Antibody Fv designs against a bacterial 4Fe-4S ferredoxin-type domain-containing protein

Target sequence: MKGKIEIDQDLCKGCELCIFFCPKKLITLSDKLNAAGYPPSAFSGNGECTGCATCALVCPEVAIEVYRG

Starting Fv, numbered sequentially along each chain: VH: QVQLVQSGAEVKKPGASVKVSCRASGYTSSRVFYSWVRQAPGQGLEWMGWIILANGATDYSQKLQGRVTMTTDTSTNTVYMELRTLQSDDTAVYYCAREDFEEFFTGEGLGRNVWGQGTTVTVSS VL: DVVMTQSPLSLPVTLGQPASISCRSSQSLLGGNGNSRLNWFQQGPGQSPRRLIYKGSNRASGVPDRFSGSGSGTDFTLKISRVEAEDVGVYYCMQMSHGTMTFGGGTKVEIK

A model of the two together, with the target as the first chain:
Amino acid sequence: MKGKIEIDQDLCKGCELCIFFCPKKLITLSDKLNAAGYPPSAFSGNGECTGCATCALVCPEVAIEVYRG
Amino acid sequence: QVQLVQSGAEVKKPGASVKVSCRASGYTSSRVFYSWVRQAPGQGLEWMGWIILANGATDYSQKLQGRVTMTTDTSTNTVYMELRTLQSDDTAVYYCAREDFEEFFTGEGLGRNVWGQGTTVTVSS
Amino acid sequence: DVVMTQSPLSLPVTLGQPASISCRSSQSLLGGNGNSRLNWFQQGPGQSPRRLIYKGSNRASGVPDRFSGSGSGTDFTLKISRVEAEDVGVYYCMQMSHGTMTFGGGTKVEIK
């Protein structure tokens, strides 16, 4: 089944952990800053996300929701 | 004061497999990952892959894909690296290294980039 | 693949004098927030490696302030302001990009 994630743009502080640990390389830093002044991560899934949830596991801000199905 | 203790030295014949263990003692946290790094005699460091302790997620170097398997046992804070179909150029010291996500993220605080003592694997015909 | 190139391969130094080690990446290591995805490690004779620098210029906990990292993008430098006897060993740069880690070839620092 295909997966997707949603990254809370206001909670994310741009630590890049989710980027490093995504095995499909589907996450990049945004070029926009959020209200707190951080560049949040952005999901660019093209149907390759498996919903493995590793990105949510590593996120220190609990900013990532994972969907499967 | 986290310490990583690796299993003892191994001597193997070509074609065999080796499985090295790395056990953390002291401080425990679910928010860590491990890397395996090897060093052939007189050579530099070569990254083999990483594994996340909590969920067992892995990624391996392209060179070793298909020959290496890393696993976890969270009940004993132990990670394992198995290298199959050994060749003479797999002779090396094999290190495990542990990172807290917070250390990777901030670099402040507890200083938790910790390496095991290394495990010598000799592959000889 | 990211190729990491260190120079020099061997660096004989005099005690108390500065030392400088170069690391070049085949691809930019610059993150979107301005931090570089580059680490420096030190490996003393017969010892396991230890991290000195992360994110290009941040000193790891317990590392003396005579060690400093600089550079951005593709060109990085590790400096030791005043070399001490305990600084002998091999120094490695390492990139951390997209779930992979690549070490440079190493620079052996010796007291002459």
């Amino acid at each position: 089944m295909k997966g997707k994630i949603e990254i809370d743009q206001d909670l994310c502080k741009g630590c890049e952990l989710c980027i490093f640990f995504c095995p499909k390389k589907l996450i990049t830093l945004s070029d926009k800053l959020n209200a707190a002044g951080y560049p949040p991560s952005a999901f660019s899934g093209n149907g390759e996300c498996t919903g493995c949830a590793t990105c949510a596991l590593v996120c220190p801000e609990v900013a990532i929701e994972v969907y499967r199905g | 004061q986290v310490q990583l203790v690796q299993s003892g030295a191994e001597v193997k014949k070509p074609g065999a497999s080796v499985k090295v263990s790395c056990r953390a003692s002291g401080y425990t946290s679910s928010r860590v990952f491990y890397s395996w790094v090897r060093q052939a005699p007189g050579q530099g460091l070569e990254w083999m892959g990483w594994i996340i302790l909590a969920n067992g997620a892995t990624d391996y170097s392209q060179k070793l894909q298909g020959r290496v398997t890393m696993t976890t046992d969270t009940s004993t804070n132990t990670v394992y690296m198995e290298l199959r179909t050994l060749q003479s150029d797999d002779t090396a010291v094999y290190y495990c290294a542990r990172e807290d996500f917070e250390e990777f993220f901030t670099g402040e605080g507890l200083g938790r980039n910790v390496w095991g003592q290394g495990t010598t694997v000799t592959v000889s015909s | 693949d990211v190729v990491m190139t260190q120079s020099p391969l061997s660096l004989p130094v005099t005690l108390g004098q500065p030392a400088s080690i170069s690391c070049r990446s085949s691809q930019s290591l610059l993150g979107g927030n301005g931090n570089s995805r580059l680490n420096w490690f030190q490996q003393g004779p017969g010892q396991s490696p230890r991290r000195l620098i992360y994110k290009g210029s941040n000193r790891a906990s317990g590392v003396p302030d005579r060690f400093s990292g600089s550079g951005s993008g593709t060109d990085f430098t590790l400096k030791i302001s005043r070399v001490e006897a305990e600084d002998v060993g091999v120094y490695y740069c390492m990139q951390m990009s997209h779930g992979t880690m690549t070490f440079g070839g190493g620079t052996k620092v010796e007291i002459k």

All structures and binding effects described here were computed, and none was measured.

The first mutant, heavy I52L/N55T with light M101F, scored below the starting design. Heavy L52 still touched target F21 and also reached V58, while light F101 kept the contact with target F20. Heavy T55 stayed against target L57 but lost the asparagine's hydrogen bond to T54, one plausible cost. The starting design remained the current lead.

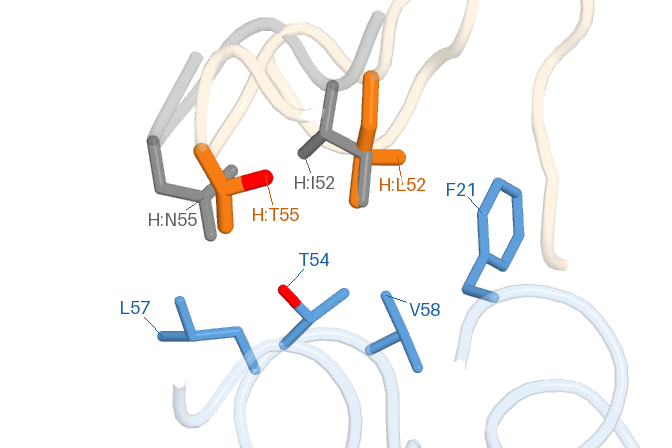
Heavy I52L/N55T near target F21, T54, L57 and V58, with old side chains gray, new ones orange and target residues blue. Dashes in these pictures mark polar contacts in a single prediction; some don't hold up in repeat predictions, and the text doesn't count them.

Heavy N55T with light G99N/T100M was expected to hurt binding. In CDR-L3, N99 preserved the backbone hydrogen bond to target F20 and added contact with that residue, which M100, like the threonine, only grazed. Heavy T55 again lacked the bond to target T54, and heavy A54 left target L57, suggesting a looser fit for CDR-H2.

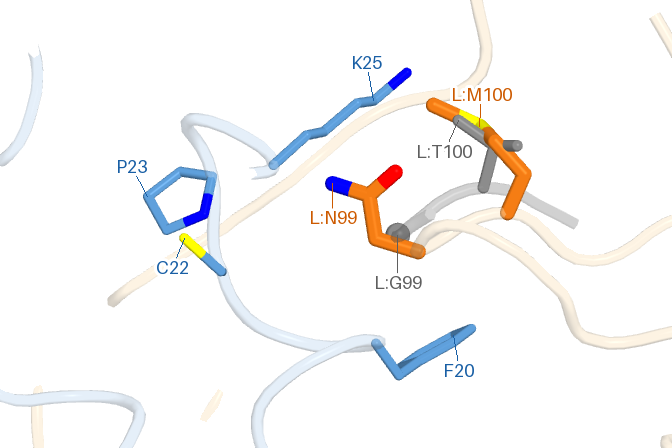
Light G99N/T100M beside target F20, C22, P23 and K25.

Combining heavy F33L/F105H with light G31S also gave a score below the lead. Heavy L33 still met target F21, heavy H105 extended from target C15 to L17 and P60, and light S31 moved against target E16. These contacts do not explain the decline, though leucine and histidine may cover a hydrophobic surface less well than phenylalanine.

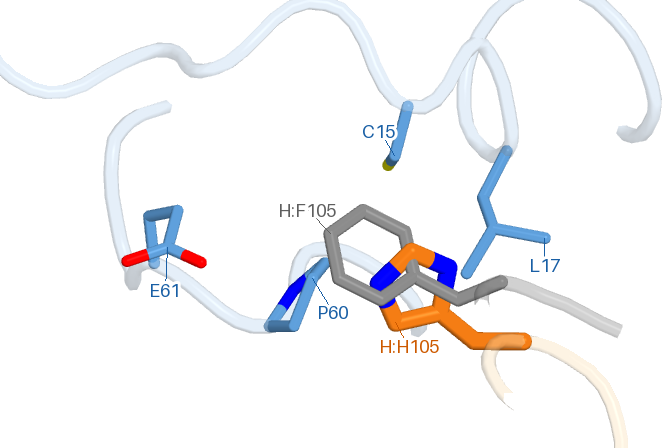
Heavy F105H with target C15, L17, P60 and E61.

Light S97Y/H98W/G99W scored level with the lead and was not kept. Light Y97 gained a hydrogen bond to target E16. Light W99 lay against target F20 and K25, bonding to the backbone of I19 instead of F20. However, light W98 lost the histidine's contact with target K25, and light N33 lost its bond to the target G14 backbone, so gains and losses may have cancelled.

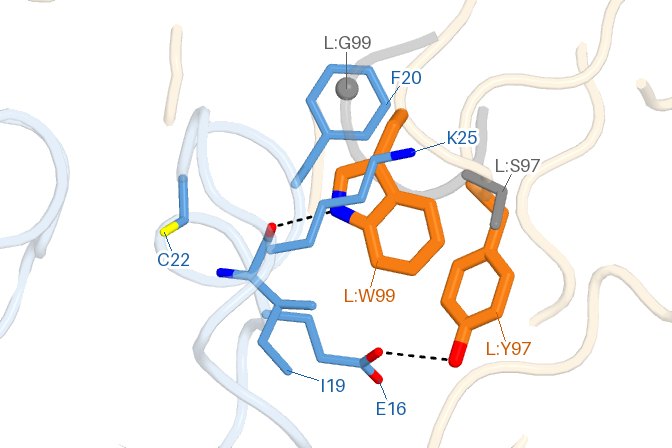
Light G99W and S97Y among target E16, I19, F20, C22 and K25.

Heavy A54D with light R37N/S97A made no appreciable difference to predicted binding, and the lead stood. Heavy D54 touched target L57 as alanine had, and light A97 gave up only a marginal contact with target F20. Light N37 could not form the arginine's salt bridge to target E16, which suggests that this charge pair was dispensable.

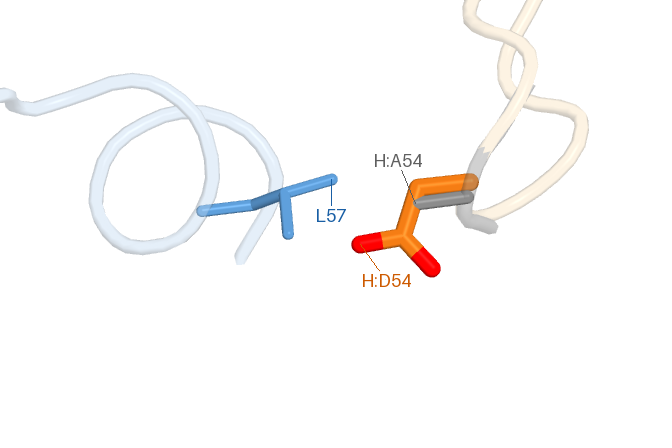
Heavy A54D next to target L57.

The mutant carrying heavy W50D/N55R/F101L scored far below the lead. The tryptophan at heavy 50 had covered target F20 and F21, whereas aspartate only brushed F20 and put a charge near an aromatic patch, a likely penalty. Heavy R55 traded the bond to target T54 for one to the C52 backbone. Heavy L101 retained target L17, F21 and V58 as neighbours, with a smaller side chain.

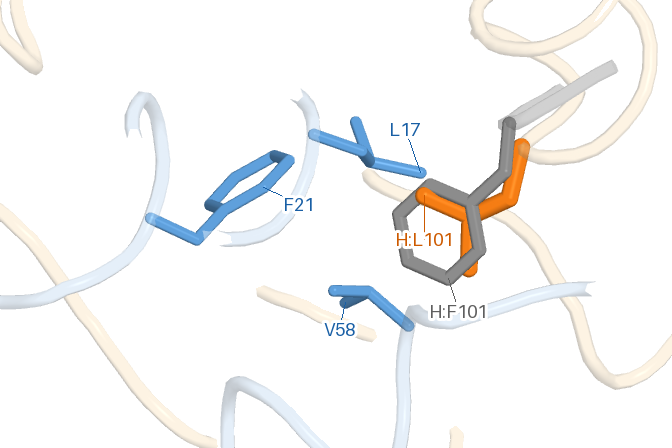
Heavy F101L facing target L17, F21 and V58.

Heavy F33Q/I52W/A54K was expected to hurt as well. The larger W52 spread from target F21 to T54 and V58, Q33 stayed on F21, and K54 stayed on L57. Meanwhile, heavy W50 and F104 both lost target F20. A polar amide against F21, or crowding by the new tryptophan, could have outweighed the added contact.

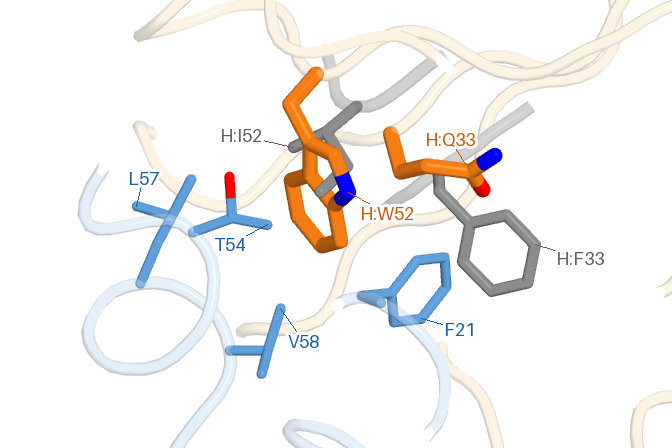
Heavy I52W and F33Q around target F21, T54, L57 and V58.

Heavy F104L with light R37Y/T100M scored above the starting design and became the current lead. In CDR-L1, Y37 replaced the salt bridge by resting against target E16 and hydrogen bonding to the C15 backbone. Heavy L104 gave up the phenylalanine's contacts with target L17 and F20, and light M100 stayed peripheral. Nearby, heavy E102 reached target P60 and heavy T106 reached C15. The tyrosine's pairing of a ring with a hydroxyl is an attractive explanation, although no replacement was tested alone.

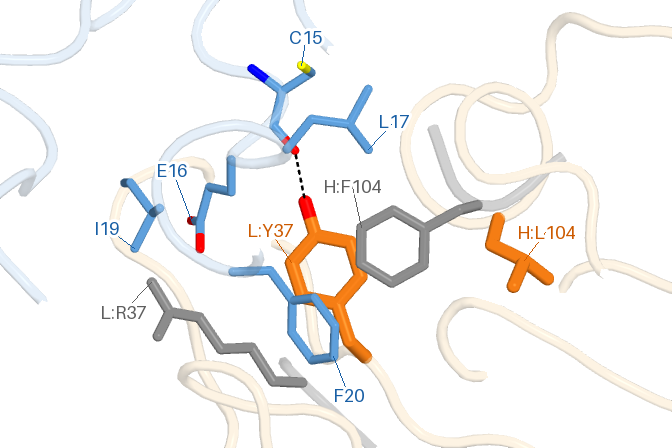
Light R37Y and heavy F104L with target C15, E16, L17, I19 and F20.

On this new background, heavy E103S with light Y37L/M100L was expected to hurt. Heavy 103 had no lasting target contact as either residue, and light L100 only skimmed target F20 and K25. Light L37, shorter and without a hydroxyl, lost both target C15 and E16, while light G32 and N33 also let go of E16. This supports a role for the tyrosine in seating CDR-L1.

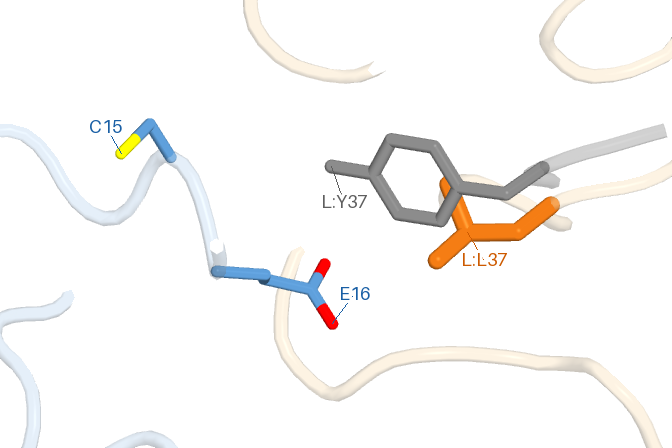
Light Y37L near target C15 and E16.

Heavy L53P/E108T with light G31Q was expected to help, and this mutant took over as the current lead. Light Q31 lay against target E16, which glycine had hardly reached, although light G32 and N33 lost their contacts with it. Neither heavy position engaged the target before or after, but heavy D59 gained a salt bridge to target K25. Proline may have stiffened CDR-H2, yet the benefit cannot be assigned to any one replacement.

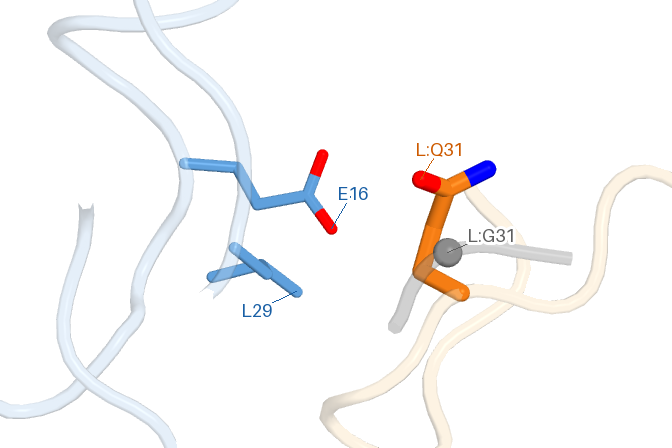
Light G31Q beside target E16 and L29.

Heavy I52G/N55L/F105I fell far below that lead in score. Glycine removed the side chain that had met target F21, and L55 lost both the bond to T54 and the contact with L57. In CDR-H3, F105 had by now spanned target E16, L17 and F20, of which isoleucine kept only L17. Thinner coverage by both loops probably contributed.

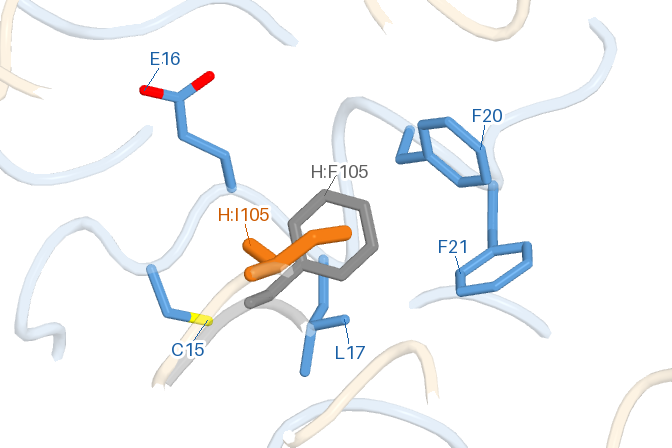
Heavy F105I with target C15, E16, L17, F20 and F21.

With heavy I52E/D59Y and light Y37R, the score was again far below the lead. Heavy E52 left target F21 for T54 and L57, hydrogen bonding to T54 while heavy N55 lost its own bond there. Heavy Y59 touched target K25 but could not form a salt bridge. Light R37 kept the bond to the target C15 backbone and moved from E16 to L17. The whole binding pose shifted, which makes individual effects hard to separate.

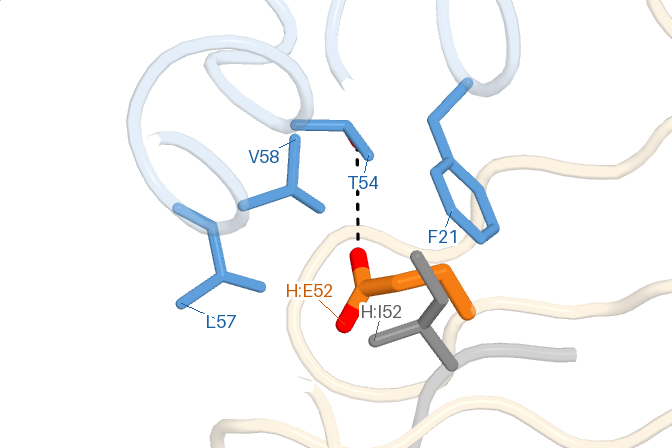
Heavy I52E among target F21, T54, L57 and V58.

Heavy F101I/F105I with light N33W was expected to hurt severely. Heavy I101 kept target L17, F21 and V58, while heavy I105 touched C15 and L17 but no longer E16 or F20. Light W33 lay against target P39, giving up the asparagine's bond to the G14 backbone and its contact with L29. Earlier mutants had lost that bond and still scored level, so the missing CDR-H3 rings may have mattered more.

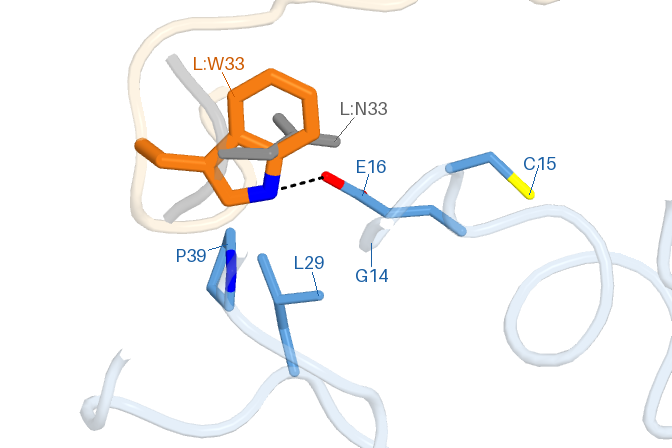
Light N33W with target G14, C15, E16, L29 and P39.

Heavy F33L/A54M/N55Y likewise scored far below the lead. Heavy L33 remained on target F21, but M54 lost the alanine's contact with L57, and Y55 bonded to the L57 backbone in place of T54. Heavy F101 also lost target L17. The bulkier pair may have fitted the CDR-H2 turn poorly.

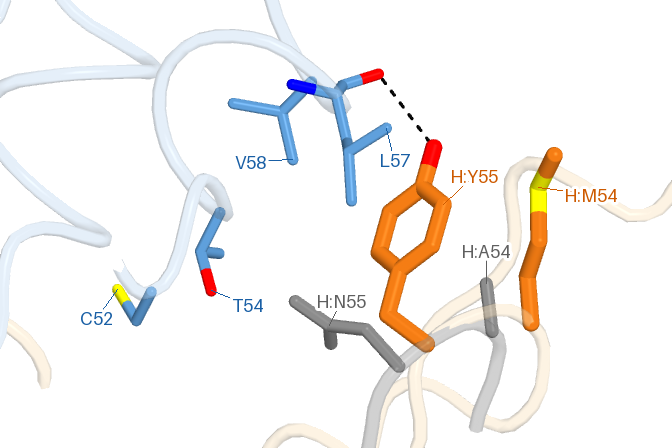
Heavy N55Y and A54M near target C52, T54, L57 and V58.

Heavy A54V/F105R with light G32S was expected to hurt and was not carried forward. Heavy V54 held on to target L57, and light S32 gained a bond to the target S30 backbone. Heavy R105 turned from target E16, L17 and F20 toward C15 and P60, while light Y37 lost its bond to the C15 backbone. Arginine was probably a poor substitute for a ring on this largely nonpolar surface.

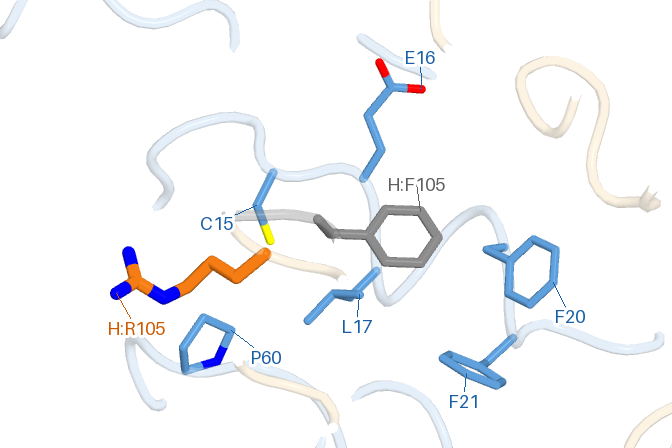
Heavy F105R with target C15, E16, L17, F20, F21 and P60.

The best design overall carried heavy L53P/F104L/E108T and light G31Q/R37Y/T100M. It scored far above the starting design, and its interface was predicted with confidence.

Final sequence: VH: QVQLVQSGAEVKKPGASVKVSCRASGYTSSRVFYSWVRQAPGQGLEWMGWIIPANGATDYSQKLQGRVTMTTDTSTNTVYMELRTLQSDDTAVYYCAREDFEELFTGTGLGRNVWGQGTTVTVSS VL: DVVMTQSPLSLPVTLGQPASISCRSSQSLLQGNGNSYLNWFQQGPGQSPRRLIYKGSNRASGVPDRFSGSGSGTDFTLKISRVEAEDVGVYYCMQMSHGMMTFGGGTKVEIK

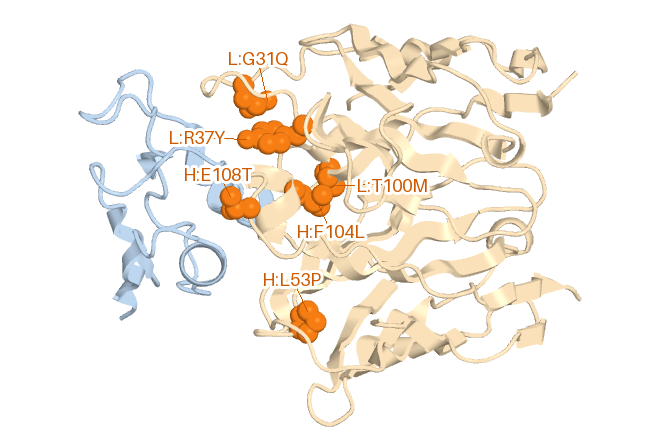
The whole final complex, with the target pale blue, the binder pale orange and side chains that differ from the start as orange spheres.

The predictions favor hydrophobic coverage of the target's helical L17, F20, F21 and V58, supplied by aromatics at heavy 33, 50, 101 and 105 and isoleucine at heavy 52. Beside that patch, they favor a small residue at heavy 54 against target L57 and asparagine at heavy 55 bonding to target T54. Heavy R31, never varied, bonded to the backbone of target L57 and V58, and heavy D59 paired with target K25.

On the light chain, the predictions favor neutral polar side chains along the target's G14 to E16 loop: tyrosine at 37, glutamine at 31 and asparagine at 33. A salt bridge to target E16 appeared unnecessary, and light 97 to 99 tolerated large rings without net gain. The changes to avoid are shrinking or charging the hydrophobic heavy-chain residues, swapping heavy I52 or N55, and putting leucine at light 37. Every mutant combined several replacements, so these preferences are inferences from combinations.